Target, an ArsR-type helix-turn-helix protein from a Hyphomicrobiales bacterium: MDQEQAIECFSAMAQETRLAILKLLMRKSPDGIRVSDISGKLDIVPSTLSGHLSVLRRSGLLNSNRNQREIFYSADLETINDLMLFIVEECCDGNLDSCEKTFRLLLSKTEKV

Starting antibody Fv: VH: QVQLVQSGAEVKKPGSSVKVSCKASGGTLGNDYVSWVRQAPGQGLEWMGWIKPNNGRKNYAQKFQGRVIITADESSNTAYMELNSLKSEDTAVYYCAKSKSGYYEYYYGSSFLALDIWGQGTMVTVSS VL: DIVLTQTPLSLPVSLGDQASISCRSSQSTYYGLYLISRHWYLQKPGQSPKLLIYKVSNRASGVPDRFSGSGSGTDFTLKISRVEAEDLGVYFCSQSVGRRSITFGAGTKLELK

Computed backbone of the complex, before any changes:
Amino acid sequence: MDQEQAIECFSAMAQETRLAILKLLMRKSPDGIRVSDISGKLDIVPSTLSGHLSVLRRSGLLNSNRNQREIFYSADLETINDLMLFIVEECCDGNLDSCEKTFRLLLSKTEKV
Amino acid sequence: QVQLVQSGAEVKKPGSSVKVSCKASGGTLGNDYVSWVRQAPGQGLEWMGWIKPNNGRKNYAQKFQGRVIITADESSNTAYMELNSLKSEDTAVYYCAKSKSGYYEYYYGSSFLALDIWGQGTMVTVSS
Amino acid sequence: DIVLTQTPLSLPVSLGDQASISCRSSQSTYYGLYLISRHWYLQKPGQSPKLLIYKVSNRASGVPDRFSGSGSGTDFTLKISRVEAEDLGVYFCSQSVGRRSITFGAGTKLELK
């Protein structure tokens, strides 16, 4: 992910409603959730929701899938991963070995839980 | 079964541009990554970049940065590659190829850009 | 910059022979924080490339079990237990660095003696 793409992702998240949408969709990924259910769960007018979803999707943070006549949105977990890698690489200030190891451990899920 | 069908061969002059299309049939590009790969006559394979049509995320190989534009139209299920400022060295077969999103190593990202479905190729000849 | 060194560049065989093609990467398991993944493609004469092996040792759908991949560290190998006429063509090793890049080896032409 380059800096321009990263800025677009940060700009898309820098709004209260869009952050709430993204947080909901992260919990429902990868399967996603219907637009009407997002509107209901977050109490957002459908026309306003459509605008926010467009901004988030255009940034790369969301996927949409069509299931019959319904559109489902989910968080693009690969984009979120790439954004985290962008932050880590930019923030590792010449100490790549220690920083790299720490972030790999933090990104790993333990199956023992 | 997804198939990728590319636009026909083109003959171009140096300094011009070419835009090659890649349409999916038998399925949608959806969450897939579409890459462009070229092969000069008698030469190996060279990756140019990818796009994810679902959300427009893209990445370009450094060699082609500033000359290549990769786009997609989700409604027509078609990806495009435009190469500008053509030189004779750009004479090649241009392939589109896709890799499936999302699956292989959830913690480190996915798809590995293993190109599992390829288009038939588009010959682009750049000559005076 | 990642370099894949593929050997041999030409491999004359008789039908029924065992064939082995090697690829060496300038990078090991990771490039910074990116996972490196290694693949093999076959391009038959007049055709597009086709995926044979992904992630070192996994056969793609429809690939016969006479094809096998292995590797460790910087080296990975494609083996064909008994070469058939349909196996003739150019074999490319490949490496992806997460979703950042794809690199190809120069190719190995498998041809009849």

The site spans the target's strand at L62 to N65, the loop residues G60 and D76, and an acidic helical face bearing E78, D82 and E89. Antibody residues are marked heavy or light, and numbering runs sequentially along each chain. All structures and binding changes here are computed, and none is confirmed by measurement.

## Candidate 1: heavy 107

Q: Does heavy Y107L hurt or help binding?

A: Neither, by prediction. In CDR-H3, the tyrosine rests against target S108 and K109, whereas the leucine variant makes a backbone hydrogen bond to target N81. The exchange looks even, and the starting design remains the running best.

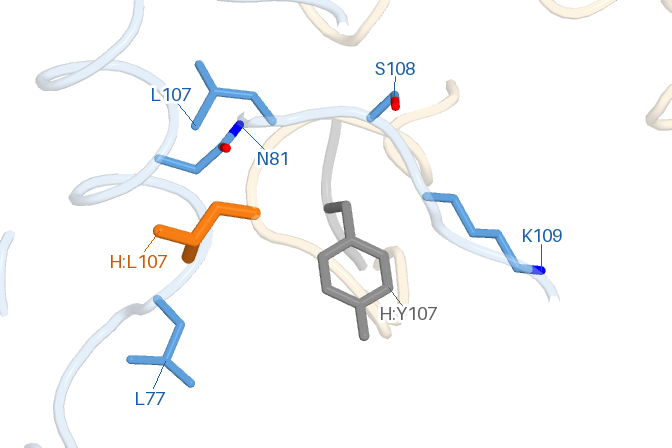
Heavy Y107L near target N81, S108 and K109, with the old side chain gray, the new one orange and target residues blue. These views use one predicted model apiece and draw its polar contacts as dashes; the text follows the consensus of the predictions, so the two can differ.

## Candidate 2: heavy 57 and 102, light 33

Q: Should heavy R57L, heavy G102R and light L33A go into affinity maturation?

A: They are optional, as predicted binding seems unaffected. Heavy 57 gives up contacts with target G60, T79 and D82, including a salt bridge, and leans on target Q5. Light 33 swaps its packing around target L85 and V88 for a backbone hydrogen bond to E89. Heavy R102 adds one to target E78. Gains may offset losses, and none of the three is kept.

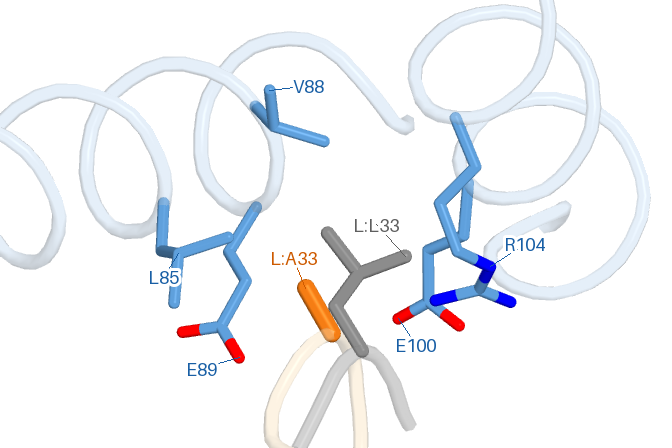
Light L33A with target L85, V88 and E89.

## Candidate 3: heavy 101

Q: Should I expect heavy S101Y to leave binding intact, or change it?

A: Expect a change for the better. The CDR-H3 serine only grazes target E78. Tyrosine packs against target N63 and E78 and hydrogen-bonds to N63 and the L77 backbone. A long ring with a polar tip apparently suits this gap between strand and helix, even though heavy K52 loses its salt bridge to target E78. This becomes the running best.

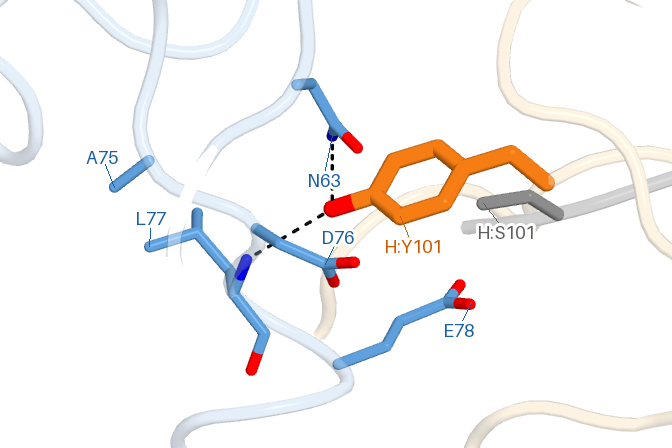
Heavy S101Y among target N63, L77 and E78.

## Candidate 4: heavy 52

Q: Does the heavy K52S variant retain less predicted affinity than the running best?

A: Yes, far less is predicted. The CDR-H2 lysine hydrogen-bonds to target N63 and forms a salt bridge with D76. Serine is short and uncharged, so it probably can replace neither link. The variant has no reliable modelled pose, and the lysine stays.

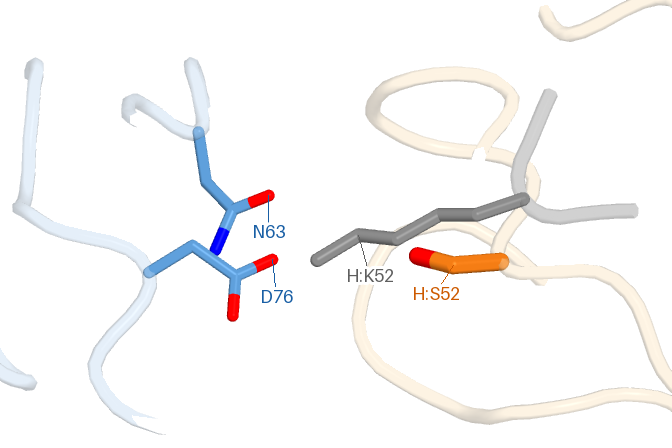
Heavy K52S with target N63 and D76.

## Candidate 5: light 32

Q: What happens to binding in the light G32A variant?

A: It is predicted to stay put. This CDR-L1 glycine now only brushes target E100 and R104, and alanine makes no lasting contact. Elsewhere, heavy S111 gains a hydrogen bond to target E78 while heavy Y108 leaves target L85. The position seems peripheral, and the running best is unchanged.

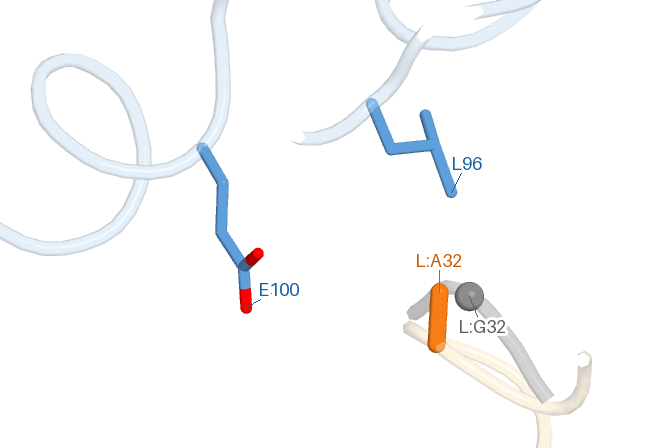
Light G32A near target L96 and E100.

## Candidate 6: light 29, 34 and 100

Q: Is a variant with light T29D, Y34N and R100K predicted to bind more weakly than the running best, or more strongly?

A: More strongly, according to the prediction. Light 29 has no stable target contact before or after. Light N34 keeps the tyrosine's hydrogen bond to target E89 but sheds its packing on L85 and E89. In CDR-L3, light K100 preserves the arginine's salt bridge to target E89. These contacts do not explain the gain, and no single substitution can be credited. All three carry forward.

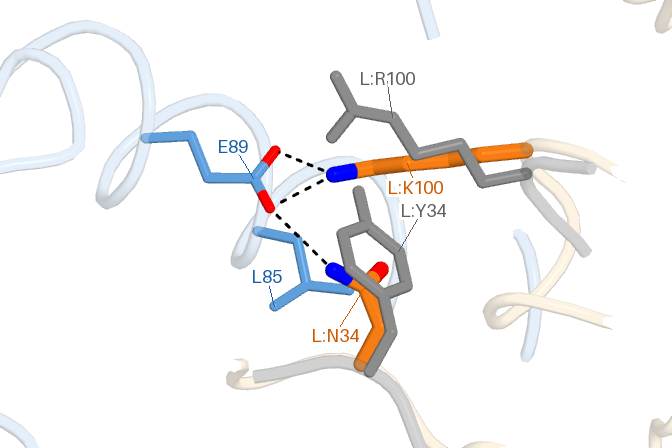
Light Y34N and R100K beside target L85 and E89.

## Candidate 7: heavy 57, 104 and 108

Q: Do heavy R57P, Y104R and Y108L hurt or help binding?

A: Together they are predicted to hurt. Proline keeps contact with target G60 but loses T79 and the D82 salt bridge. Heavy 104 moves from target P30 to a salt bridge with E78, and heavy L108 settles against target M84, L85 and L107.

Heavy N54 also loses its backbone hydrogen bond to target R57, so proline may be distorting CDR-H2. The blame cannot be isolated, and the set is dropped.

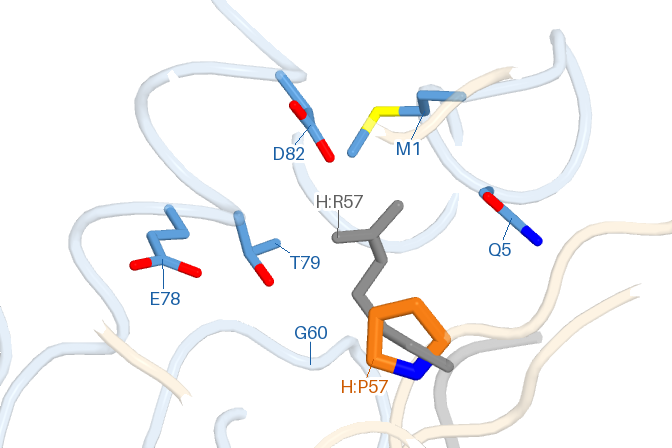
Heavy R57P with target G60, T79 and D82.

## Candidate 8: heavy 101

Q: Should heavy Y101W go into affinity maturation?

A: No, it seems to undermine predicted binding. Tryptophan makes only glancing contact with target N63 and E78, and the tyrosine's hydrogen bonds to N63 and L77 disappear. The pose shifts, and heavy G102 loses its backbone bond to target E78. The bulkier ring, which lacks a hydroxyl, probably fits poorly. Tyrosine stays.

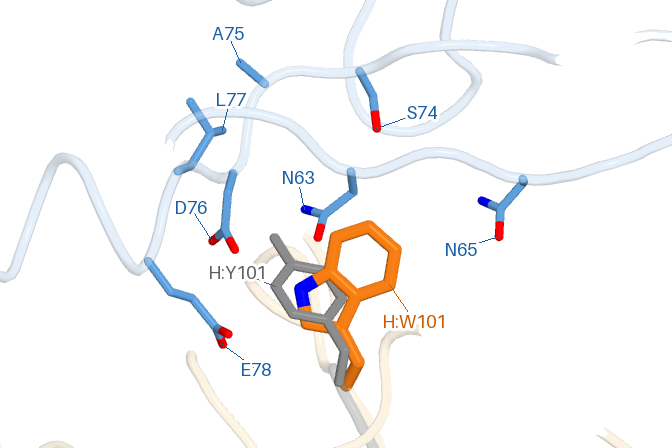
Heavy Y101W among target N63, L77 and E78.

## Candidate 9: heavy 55, 57 and 58

Q: Should I expect heavy N55D, R57H and K58N to leave binding intact, or change it?

A: Expect a large change for the worse. In the running best, heavy N55 hydrogen-bonds to target D76 and the backbone of G60 and L62. Heavy R57 pairs with target D82, and the heavy K58 backbone bonds to target Q5.

The variant yields no dependable pose. Adding an acid while removing two positive charges plausibly sets CDR-H2 against this acidic surface, though the individual effects are unknown. None is kept.

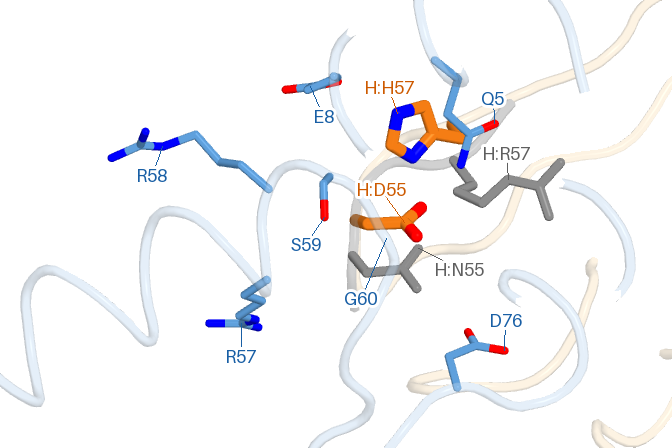
Heavy R57H and N55D near target G60 and D76.

## Candidate 10: heavy 31

Q: Does the heavy N31L variant retain less predicted affinity than the running best?

A: No, it is predicted to hold more. The CDR-H1 asparagine touches target N63 and hydrogen-bonds to the S64 backbone. Leucine lies across both N63 and N65, while heavy N54 takes over the bond to target S64. The binder thus seems to gain packing without leaving that backbone unpartnered, although heavy Y101 stops packing against target N63. This is the new running best.

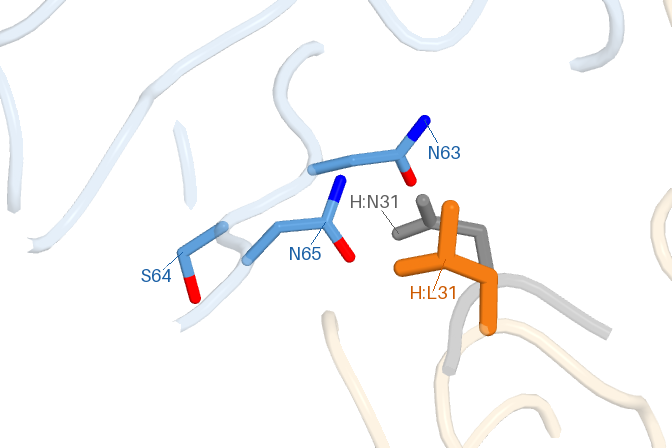
Heavy N31L along target N63, S64 and N65.

## Candidate 11: heavy 31 and 113, light 29

Q: What happens to binding with heavy L31A, heavy L113E and light D29I?

A: It is expected to fall sharply. Alanine loses target N65 and scarcely reaches N63, and heavy Y101 loses its hydrogen bond to target N63. Heavy 113 and light 29 have no persistent target contacts in either form. Reduced packing may contribute, but so might the new glutamate, through charge or the shape of CDR-H3. The running best stands.

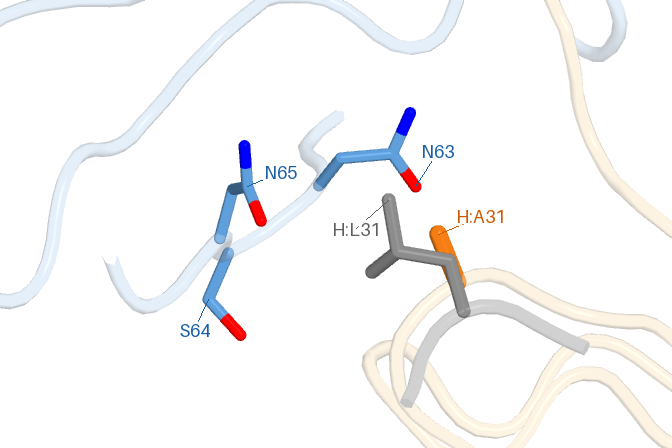
Heavy L31A beside target N63 and N65.

## Candidate 12: light 33

Q: Is the light L33F variant predicted to bind more weakly than the running best, or more strongly?

A: Probably neither, as the two are modelled as roughly equal. Leucine and phenylalanine both sit against target L85 and V88. This hydrophobic patch appears to accept either, with no reward for the larger ring. Leucine is retained.

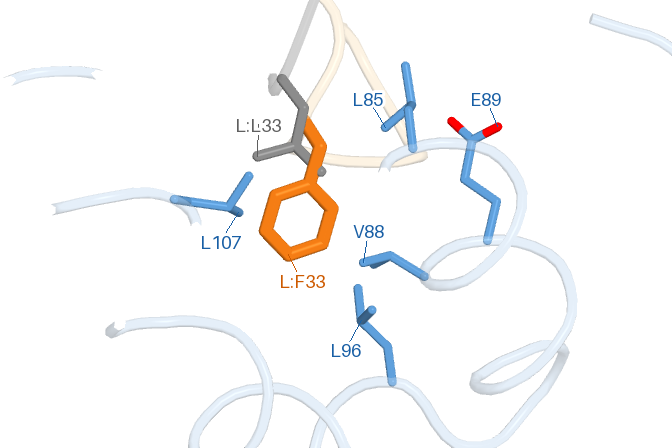
Light L33F against target L85 and V88.

## Candidate 13: heavy 31

Q: Does heavy L31V hurt or help binding?

A: Neither, in the prediction. Valine still packs against target N63 but misses N65, and heavy Y101 again loses its hydrogen bond to target N63. Those two contacts therefore look dispensable, and their loss alone is unlikely to explain candidate 11. Leucine stays in the running best.

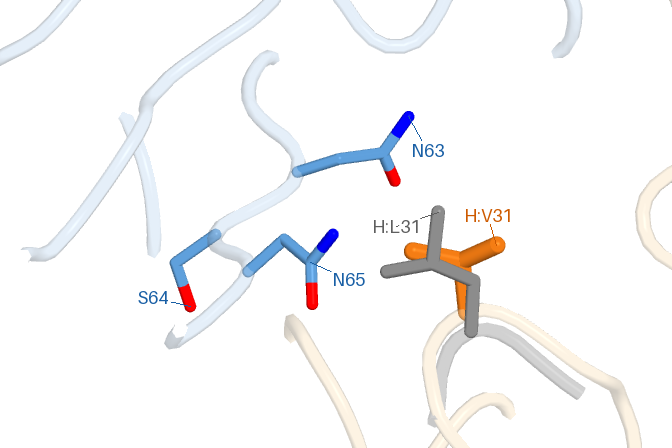
Heavy L31V beside target N63 and N65.

## Candidate 14: heavy 55 and 106, light 99

Q: Should heavy N55Y, heavy Y106F and light R99K go into affinity maturation?

A: No, predicted binding is far weaker, and no convincing pose emerges. Tyrosine may be too large for the spot where heavy N55 bonds to target G60, L62 and D76. Lysine may not reproduce light R99's salt bridges to both target E78 and D82. Heavy Y106 has only a fleeting contact with target N81 to lose. The causes cannot be separated, and the set is discarded.

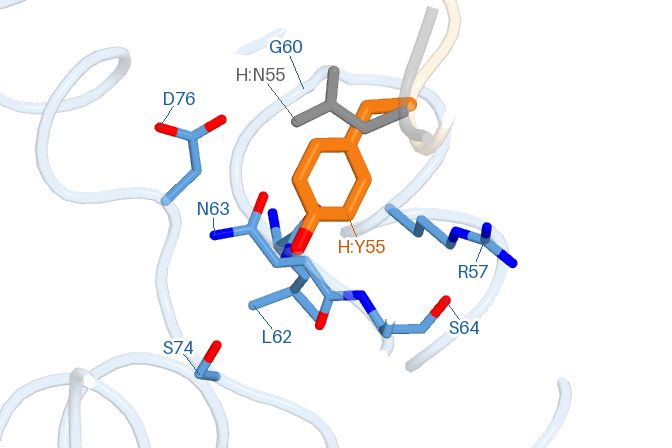
Heavy N55Y, laid onto the earlier design's pose, near target G60, L62 and D76.

## The final design

The overall best is candidate 10: VH: QVQLVQSGAEVKKPGSSVKVSCKASGGTLGLDYVSWVRQAPGQGLEWMGWIKPNNGRKNYAQKFQGRVIITADESSNTAYMELNSLKSEDTAVYYCAKSKYGYYEYYYGSSFLALDIWGQGTMVTVSS VL: DIVLTQTPLSLPVSLGDQASISCRSSQSDYYGLNLISRHWYLQKPGQSPKLLIYKVSNRASGVPDRFSGSGSGTDFTLKISRVEAEDLGVYFCSQSVGRKSITFGAGTKLELK

It carries heavy N31L and S101Y with light T29D, Y34N and R100K. Its predicted binding is far better than the starting design's, with moderate confidence in the modelled interface.

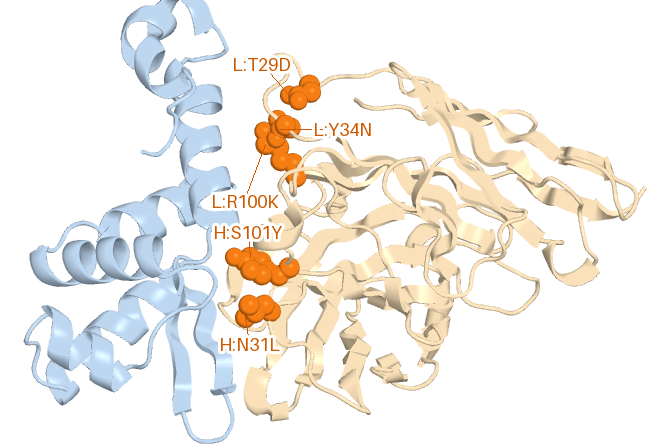
The whole final complex, with the target pale blue, the binder pale orange and side chains that differ from the start as orange spheres.

## What this target wants

Along the target's strand, the predictions favor a branched hydrophobic residue at heavy 31, leucine or valine, against target N63. They favor tyrosine at heavy 101, spanning target N63, L77 and E78, over serine or tryptophan.

At the acidic surface, they favor lysine at heavy 52, facing target D76. They also support keeping heavy N55 as a compact hydrogen-bonding partner and light R99 between target E78 and D82, though both are only changed in combination. Heavy R57 pairs with target D82, but leucine is tolerated there in one combination.

In the preferred model, light N34 and K100 meet target E89, and leucine or phenylalanine at light 33 covers target L85 and V88. Light 32 and heavy 107 show some latitude.

The predictions argue against shortening heavy K52 to serine or swapping heavy Y101 for tryptophan. More tentatively, they discourage proline at heavy 57, acid or bulk at heavy 55, and making the heavy loops more negative against an already acidic target.